Side-chain changes in a minibinder against the B3 domain protein At3g28853

The surface considered here combines a helical stretch near the target's amino terminus with several strands and their neighbouring loops. It belongs to the putative B3 domain-containing protein At3g28853 of the Brassicaceae, and the binder was a helical miniprotein of 69 residues. Nothing was measured in a laboratory: every structure and every effect on binding was a computed prediction.

Target sequence: MADNIDLELSLQTNHSMIINKRLTQSDVDYNNRLHLPKREFEQFILPEMEWELVMNLRNSVEVIVKDVNGNEYHVTLVKYQNGHYYFMGKWMDIVRAKGYKRDDEISLLWDKSNEVFYII

Starting binder sequence: MSTEERVRMLRQRIIVVEGLAKIQANEALRRGDGGEEEAARIRREAAREVARLRRELAAAERQLRREQQ

Predicted structure:
Amino acid sequence: MADNIDLELSLQTNHSMIINKRLTQSDVDYNNRLHLPKREFEQFILPEMEWELVMNLRNSVEVIVKDVNGNEYHVTLVKYQNGHYYFMGKWMDIVRAKGYKRDDEISLLWDKSNEVFYII
Amino acid sequence: MSTEERVRMLRQRIIVVEGLAKIQANEALRRGDGGEEEAARIRREAAREVARLRRELAAAERQLRREQQ
Repeated sequence: MADNIDLELSLQTNHSMIINKRLTQSDVDYNNRLHLPKREFEQFILPEMEWELVMNLRNSVEVIVKDVNGNEYHVTLVKYQNGHYYFMGKWMDIVRAKGYKRDDEISLLWDKSNEVFYII
Repeated sequence: MSTEERVRMLRQRIIVVEGLAKIQANEALRRGDGGEEEAARIRREAAREVARLRRELAAAERQLRREQQ
């Protein structure tokens, strides 16, 4: 019976949908930005964010990113004039800490209960 | 979605389920009283989901091999 319940639903953690991305060269070089897939971000992440946070994306918002080991990073989330979304600010701190390279795959989850991203 | 893309997606999903379980179990252990039981529950549920995803992955990998013949 319990086997029919989605793990995410059964835990009531309300973890948001997953954005998967294969990192491009521009995501891991000196540009200091992660380009977030627009369609997936708007479909899976935005609806789970508090309205005030969403309203301020054009002015940029500091967000917390955590990894599976509990390390905490602070990056800037912004919606740019071109309509696309990016992590900026200290994104390169994560790249250096993780040793991310072109073609590495990452997943981002939004935890609306704690208002943090997890990077896995 | 191509079969190759589905295989990649399933592999990544397994990584995410395992990573999320690690996060949640560690948070439960930090609370102390009852945290060990909660962490064990979290790990068991994740193991069930990973097992399900591994079965789907195996099927997708078989299909991909068929498509490449």

Each variant was made from the best design so far, and all changes were in the binder. The starting design had no reliably modelled position on the target, so its residues had no assignable contacts.

The first variant combined Arg8Met and Leu20Asp in the binder's first helix with Arg48Ala in its second. Introducing them lowered the predicted affinity. The binder's placement remained uncertain, so no contact explained the loss, and the starting design was retained.

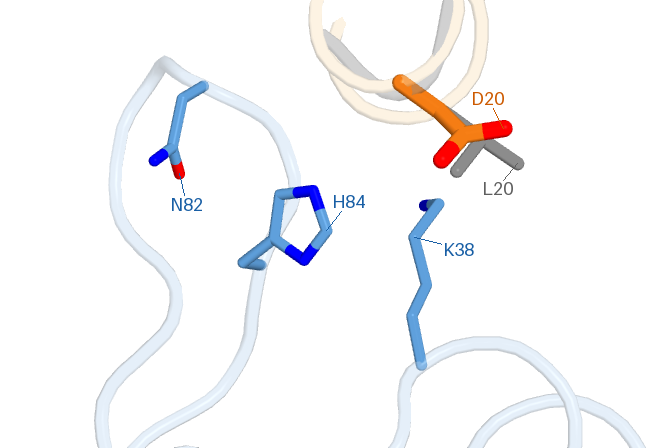
Leu20Asp, with the earlier binder laid onto the variant's pose, showing the old side chain in gray, the new one in orange and target Lys38, Asn82 and His84 in blue. Each close-up shows one of several predicted models, with close polar atoms joined by dashes; the description keeps to bonds found in a majority of the models.

Arg48Lys exchanged one positive side chain for another. The binder carrying it roughly matched the starting design in predicted binding. It too lacked a dependable pose, and the change was not kept.

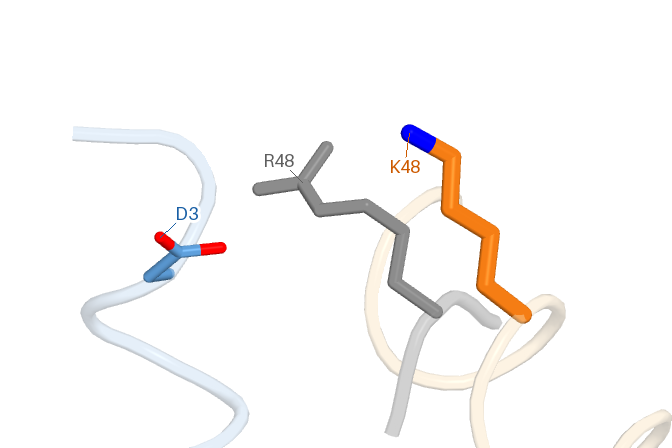
Arg48Lys, with target Asp3.

Val16Thr and Asn26Gln in the first helix came together with Glu45Ala in the second. Their computed effect on binding was about neutral. No definite interface emerged, and they were set aside.

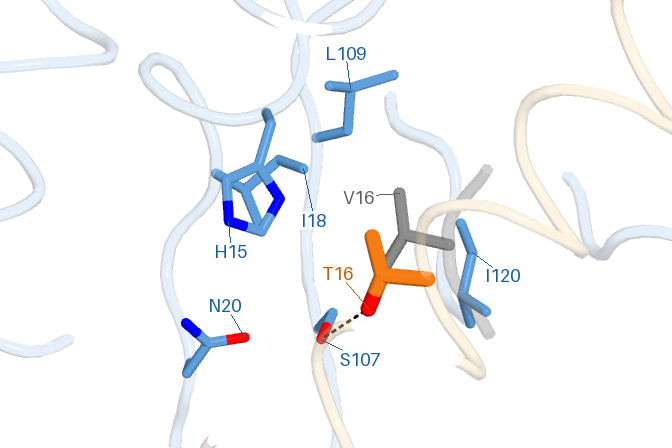
Val16Thr, with target Ile18, Asn20, Leu109 and Ile120.

Gln12Arg, Gly19Val and Leu20Arg added two positive charges and a branched side chain to the first helix. This variant was predicted to bind less tightly than the starting design and was discarded. Without a trustworthy pose, the cause could not be traced.

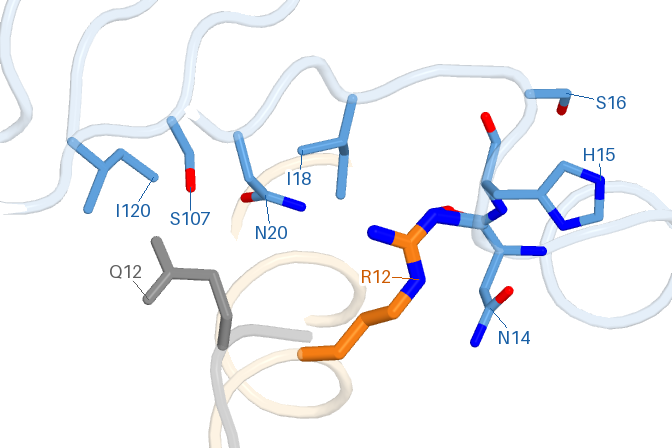
Gln12Arg, with target His15, Asn20, Ser107 and Ile120.

Ile15Met replaced a branched hydrophobic side chain with a flexible one. The modelled interaction kept about the same strength. The binding geometry was still unresolved, and the starting design stood.

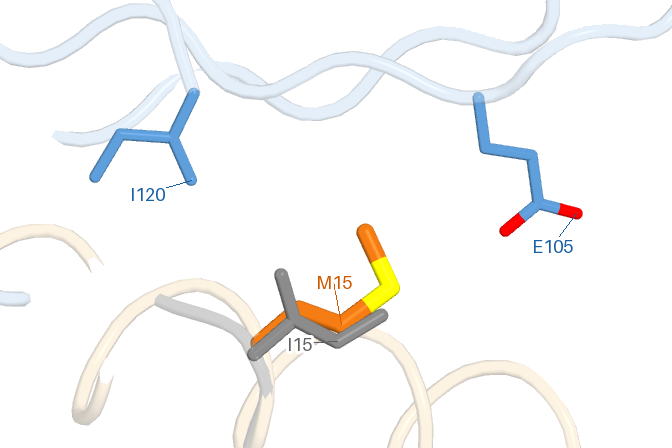
Ile15Met, with target Glu105 and Ile120.

Gln12Arg was then made alone. The predicted affinity increased greatly, and this variant became the best design so far. The binder now had a defined pose, in which its Arg12 lay against target Asn20, Glu105 and Ile106. The arginine formed a salt bridge with target Glu105 and hydrogen bonds to Ser107 and the backbone of Glu105 and Ile120. Its long reach and multiple hydrogen-bond donors probably anchored the helix to these strands. By inference, Gly19Val, Leu20Arg or both had cancelled this benefit earlier.

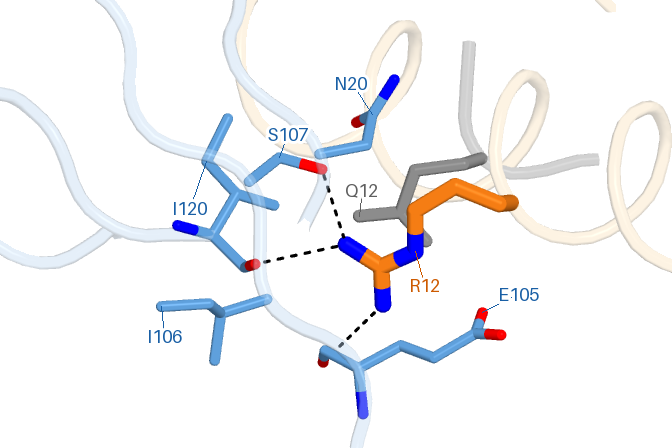
Gln12Arg, with target Asn20, Glu105, Ile106, Ser107 and Ile120.

Arg12Met, Arg13Asn and Val16Ala altered that arginine, a neighbour hydrogen-bonded to target Asn14, and a valine that grazed target Ile18, Asn20, Ser107 and Ile120. Introducing them sharply lowered the predicted affinity, and they were dropped. In a shifted pose, binder Asn13 hydrogen-bonded to target His15 and Asn20, and binder Ala16 met target Ile18. Met12 still rested on target Glu105 and Ile106 but made none of arginine's polar bonds, a likely cost that new contacts elsewhere did not repay.

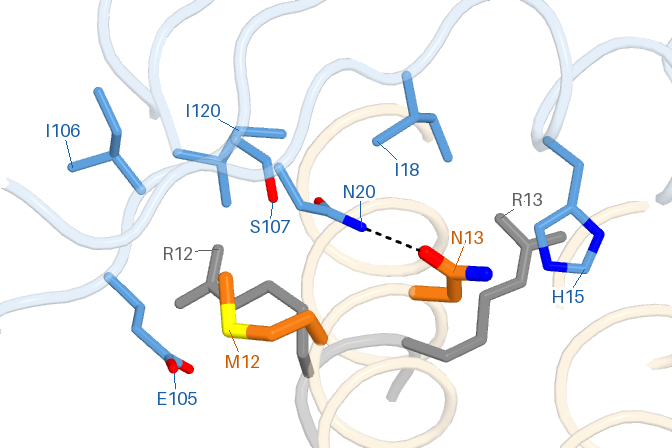
Arg12Met and Arg13Asn, with target His15, Asn20, Glu105 and Ile106.

The next changes were Leu20Lys, Lys22Tyr and Ile23Leu. Leu20 had touched target Leu109, Lys22 had contacted target Val68 and hydrogen-bonded to Asn69, and Ile23 had covered target Val68, Tyr118 and Ile120. The binder carrying all three fell far short of the best design so far in predicted binding and lost its defined pose. A charge placed against a hydrophobic patch was one plausible cause, though it was not tested alone.

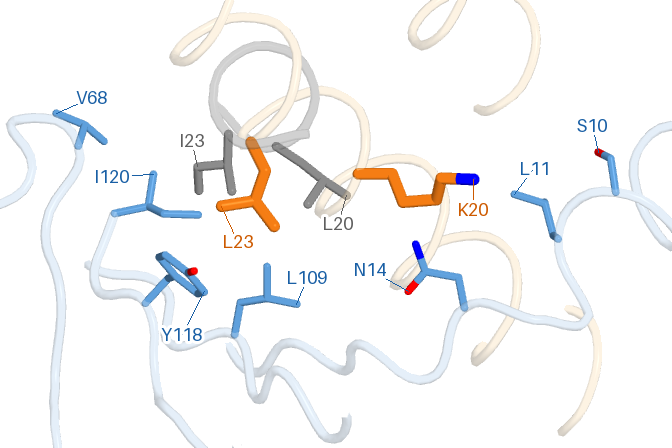
Ile23Leu and Leu20Lys, with target Val68, Leu109, Tyr118 and Ile120.

Ile23Tyr, Gln24His and Asn26Leu replaced the same isoleucine and two residues that brushed target Leu11 and Val68, respectively. The computed effect on binding was strongly negative, and the binder could no longer be placed with confidence. Tyrosine may have been too large for the space isoleucine had filled, but the other changes could have contributed.

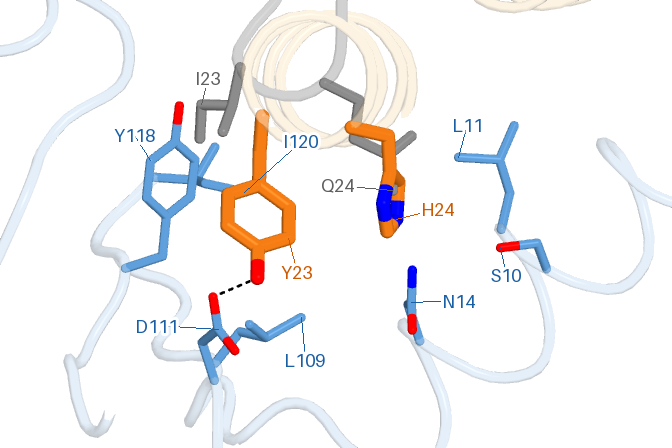
Ile23Tyr and Gln24His, with target Leu11, Leu109, Tyr118 and Ile120.

Ile15Lys, Asn26Asp and Glu45Trp followed. Ile15 and Asn26 had only skimmed target Ile120 and Val68, and Glu45 had no persistent partner. This variant was predicted to bind more tightly and became the best design so far. The pose shifted, and binder Trp45 settled against Asp6, Leu9 and Ser10 of the target helix, while binder Lys22 lost its hydrogen bond to target Asn69. The other two new residues remained marginal, which suggested, without proving, that the broad indole ring supplied the gain.

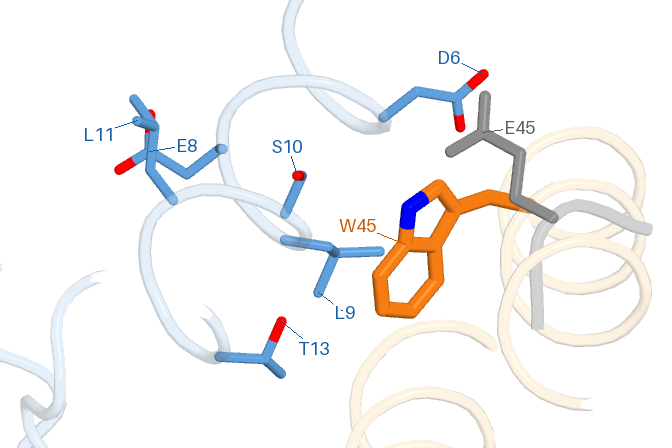
Glu45Trp, with target Asp6, Leu9 and Ser10.

Arg8Lys changed a residue that made no lasting contact with the target. The modelled interaction kept roughly the strength of the best design so far, which stayed in place. Lysine also found no partner, consistent with a conservative exchange outside the interface.

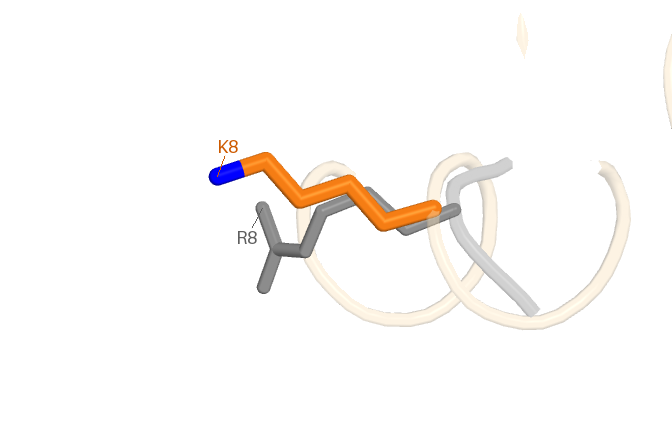
Arg8Lys, with no target residue near enough to be drawn.

Asp33Glu, Trp45Lys and Glu49Asp replaced the tryptophan lying on the target helix and two acidic residues without stable contacts. The predicted affinity decreased, and the variant was not kept. The binder moved, its Lys45 hydrogen-bonding to target Ser10 and its Asp49 grazing target Leu7 and Ser10, while Glu33 in its loop stayed free. A hydrogen bond apparently could not replace the packing of the ring.

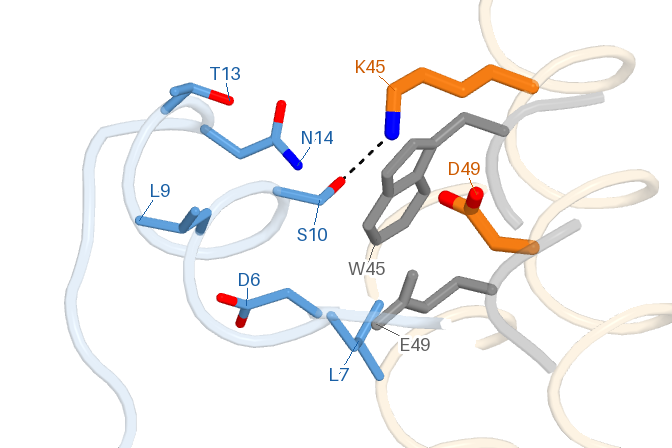
Trp45Lys and Glu49Asp, with target Asp6, Leu7, Leu9 and Ser10.

Gln24Leu, Glu38Asp and Ile42Tyr were tried together. Gln24 and Ile42 had both rested on target Leu9, and Glu38 had lightly touched target Ile5. Introducing these changes lowered the predicted affinity, so none was retained. Binder Leu24 and Asp38 made no regular contact, and Tyr42 lay against target Leu7 and Leu11. Reduced packing around target Leu9 may have accounted for the decline.

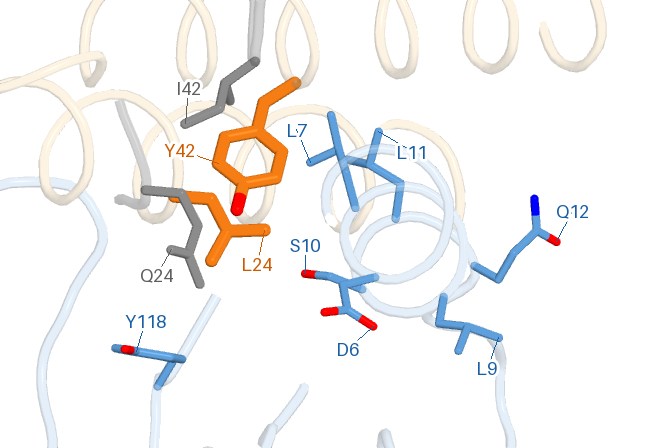
Ile42Tyr and Gln24Leu, with target Leu7, Leu9 and Leu11.

Another variant combined Leu20Pro, Ile23Met and Gly35Ser. Leu20 by now sat among target Leu9, Gln12, Leu109 and Tyr118, Ile23 still covered target Val68, Tyr118 and Ile120, and Gly35 had no steady partner. The binder carrying them greatly underperformed the best design so far in predicted binding and had no reliable pose. Proline lacks the backbone hydrogen-bond donor that a helix needs, so it may have distorted the middle of the binding face.

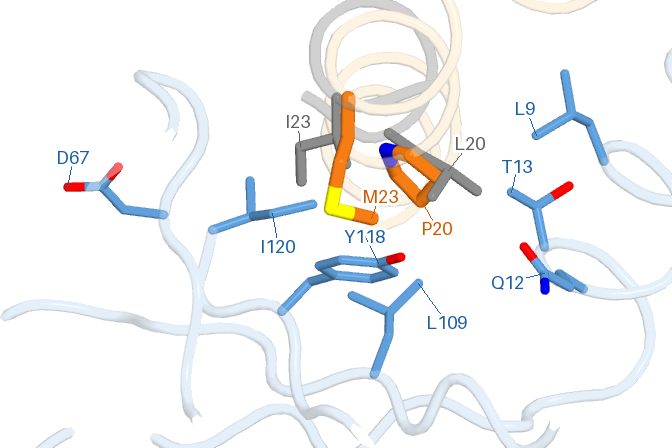
Leu20Pro and Ile23Met, laid onto the earlier design's pose, with target Leu9, Leu109, Tyr118 and Ile120.

Arg8Lys, Leu20Tyr and Glu27Met changed that same leucine and two residues lacking regular contacts. The computed effect on binding was positive, and all three were carried forward. Binder Tyr20 kept leucine's partners and added target Thr13, while Met27 brushed target Asn114 and Tyr118. Elsewhere, binder Met9 and Arg12 gained packing against target His15, and binder Val16 against target Thr13. The aromatic ring probably filled the space between the target's helix and strands more completely. Arg8Lys had been neutral alone and still touched nothing, but a contribution from Glu27Met could not be excluded.

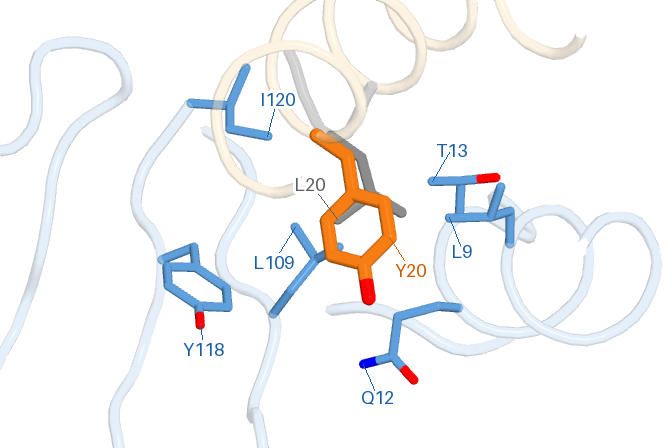
Leu20Tyr, with target Leu9, Gln12, Thr13, Leu109 and Tyr118.

Val16Trp, Lys22Leu and Trp45Val were made in that design. Val16 had nestled against target Thr13, Ile18 and Leu109, and Lys22 had hydrogen-bonded to the backbone of target Val68. Trp45 had covered target Asp6 and Leu9 while hydrogen-bonding to Ser10. The variant was predicted to bind far less tightly, and its placement became uncertain. Crowding at position 16 and lost contacts at the other two positions were all possible causes.

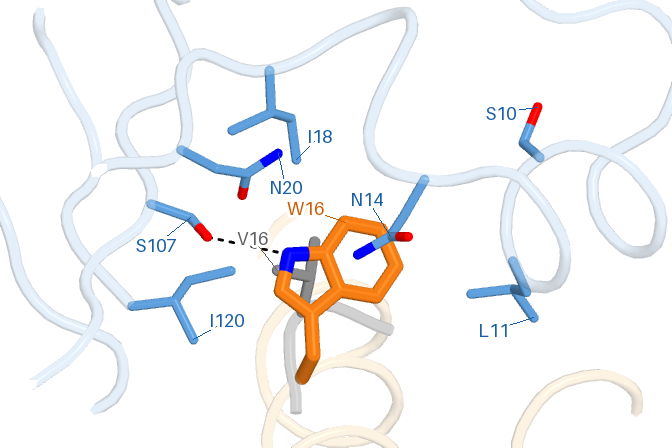
Val16Trp, with target Asn14, Ile18, Asn20 and Ile120.

Trp45Val was also made alone, removing the ring from target Asp6, Leu9 and Ser10. The modelled interaction lost much of its strength against the best design so far. Valine only grazed target Leu11, the pose shifted, and the recently gained contacts of binder Met9, Arg12 and Val16 disappeared. Tryptophan therefore seemed both to grip the target helix and to hold the binder's first helix in register. Because a defined pose survived here, Val16Trp, Lys22Leu or both had probably done further harm in the preceding variant.

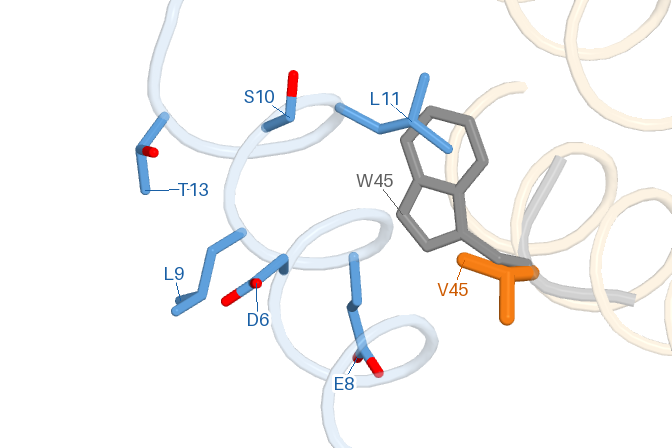
Trp45Val, with target Asp6, Leu9, Ser10 and Leu11.

The best design overall carried Arg8Lys, Gln12Arg, Ile15Lys, Leu20Tyr, Asn26Asp, Glu27Met and Glu45Trp. It had a confidently modelled interface and far better predicted binding than the starting design.

Final binder sequence: MSTEERVKMLRRRIKVVEGYAKIQADMALRRGDGGEEEAARIRRWAAREVARLRRELAAAERQLRREQQ

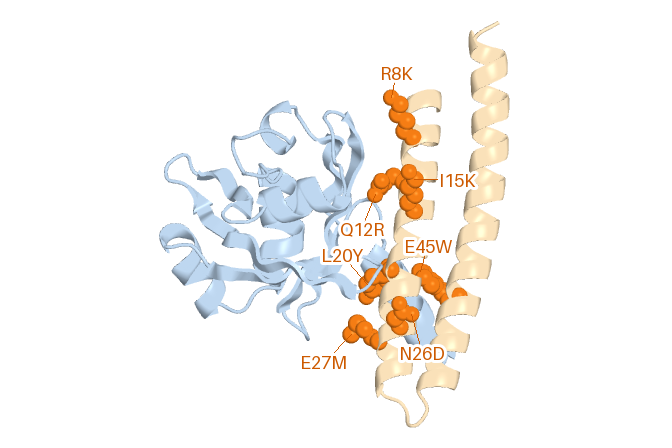
The whole final complex, with the target in pale blue, the binder in pale orange and the side chains that differ from the start as orange spheres.

The predictions favored a binder that engaged both the strands and the helix of this target. The clearest evidence, from single changes, supported arginine at binder position 12, hydrogen-bonding to target Ser107 and the backbone of Glu105 and Ile120, and tryptophan at position 45, lying along target Asp6, Leu9 and Ser10. Combined changes suggested tyrosine at position 20, spanning target Leu9, Leu109 and Tyr118, supported by branched hydrophobic residues at binder Val16, Ile23 and Ile42. Completing the interface, binder Met9 and Arg13 rested on target His15, binder Lys22 bonded to the backbone of target Val68, and binder Arg48 formed a salt bridge with target Asp6.

The predictions disfavored giving up the arginine's polar bonds or the tryptophan's broad surface. They also went against variants with a charged residue or proline at position 20, or a bulky aromatic residue at 16, 23 or 42, although each of those changes was seen only alongside others.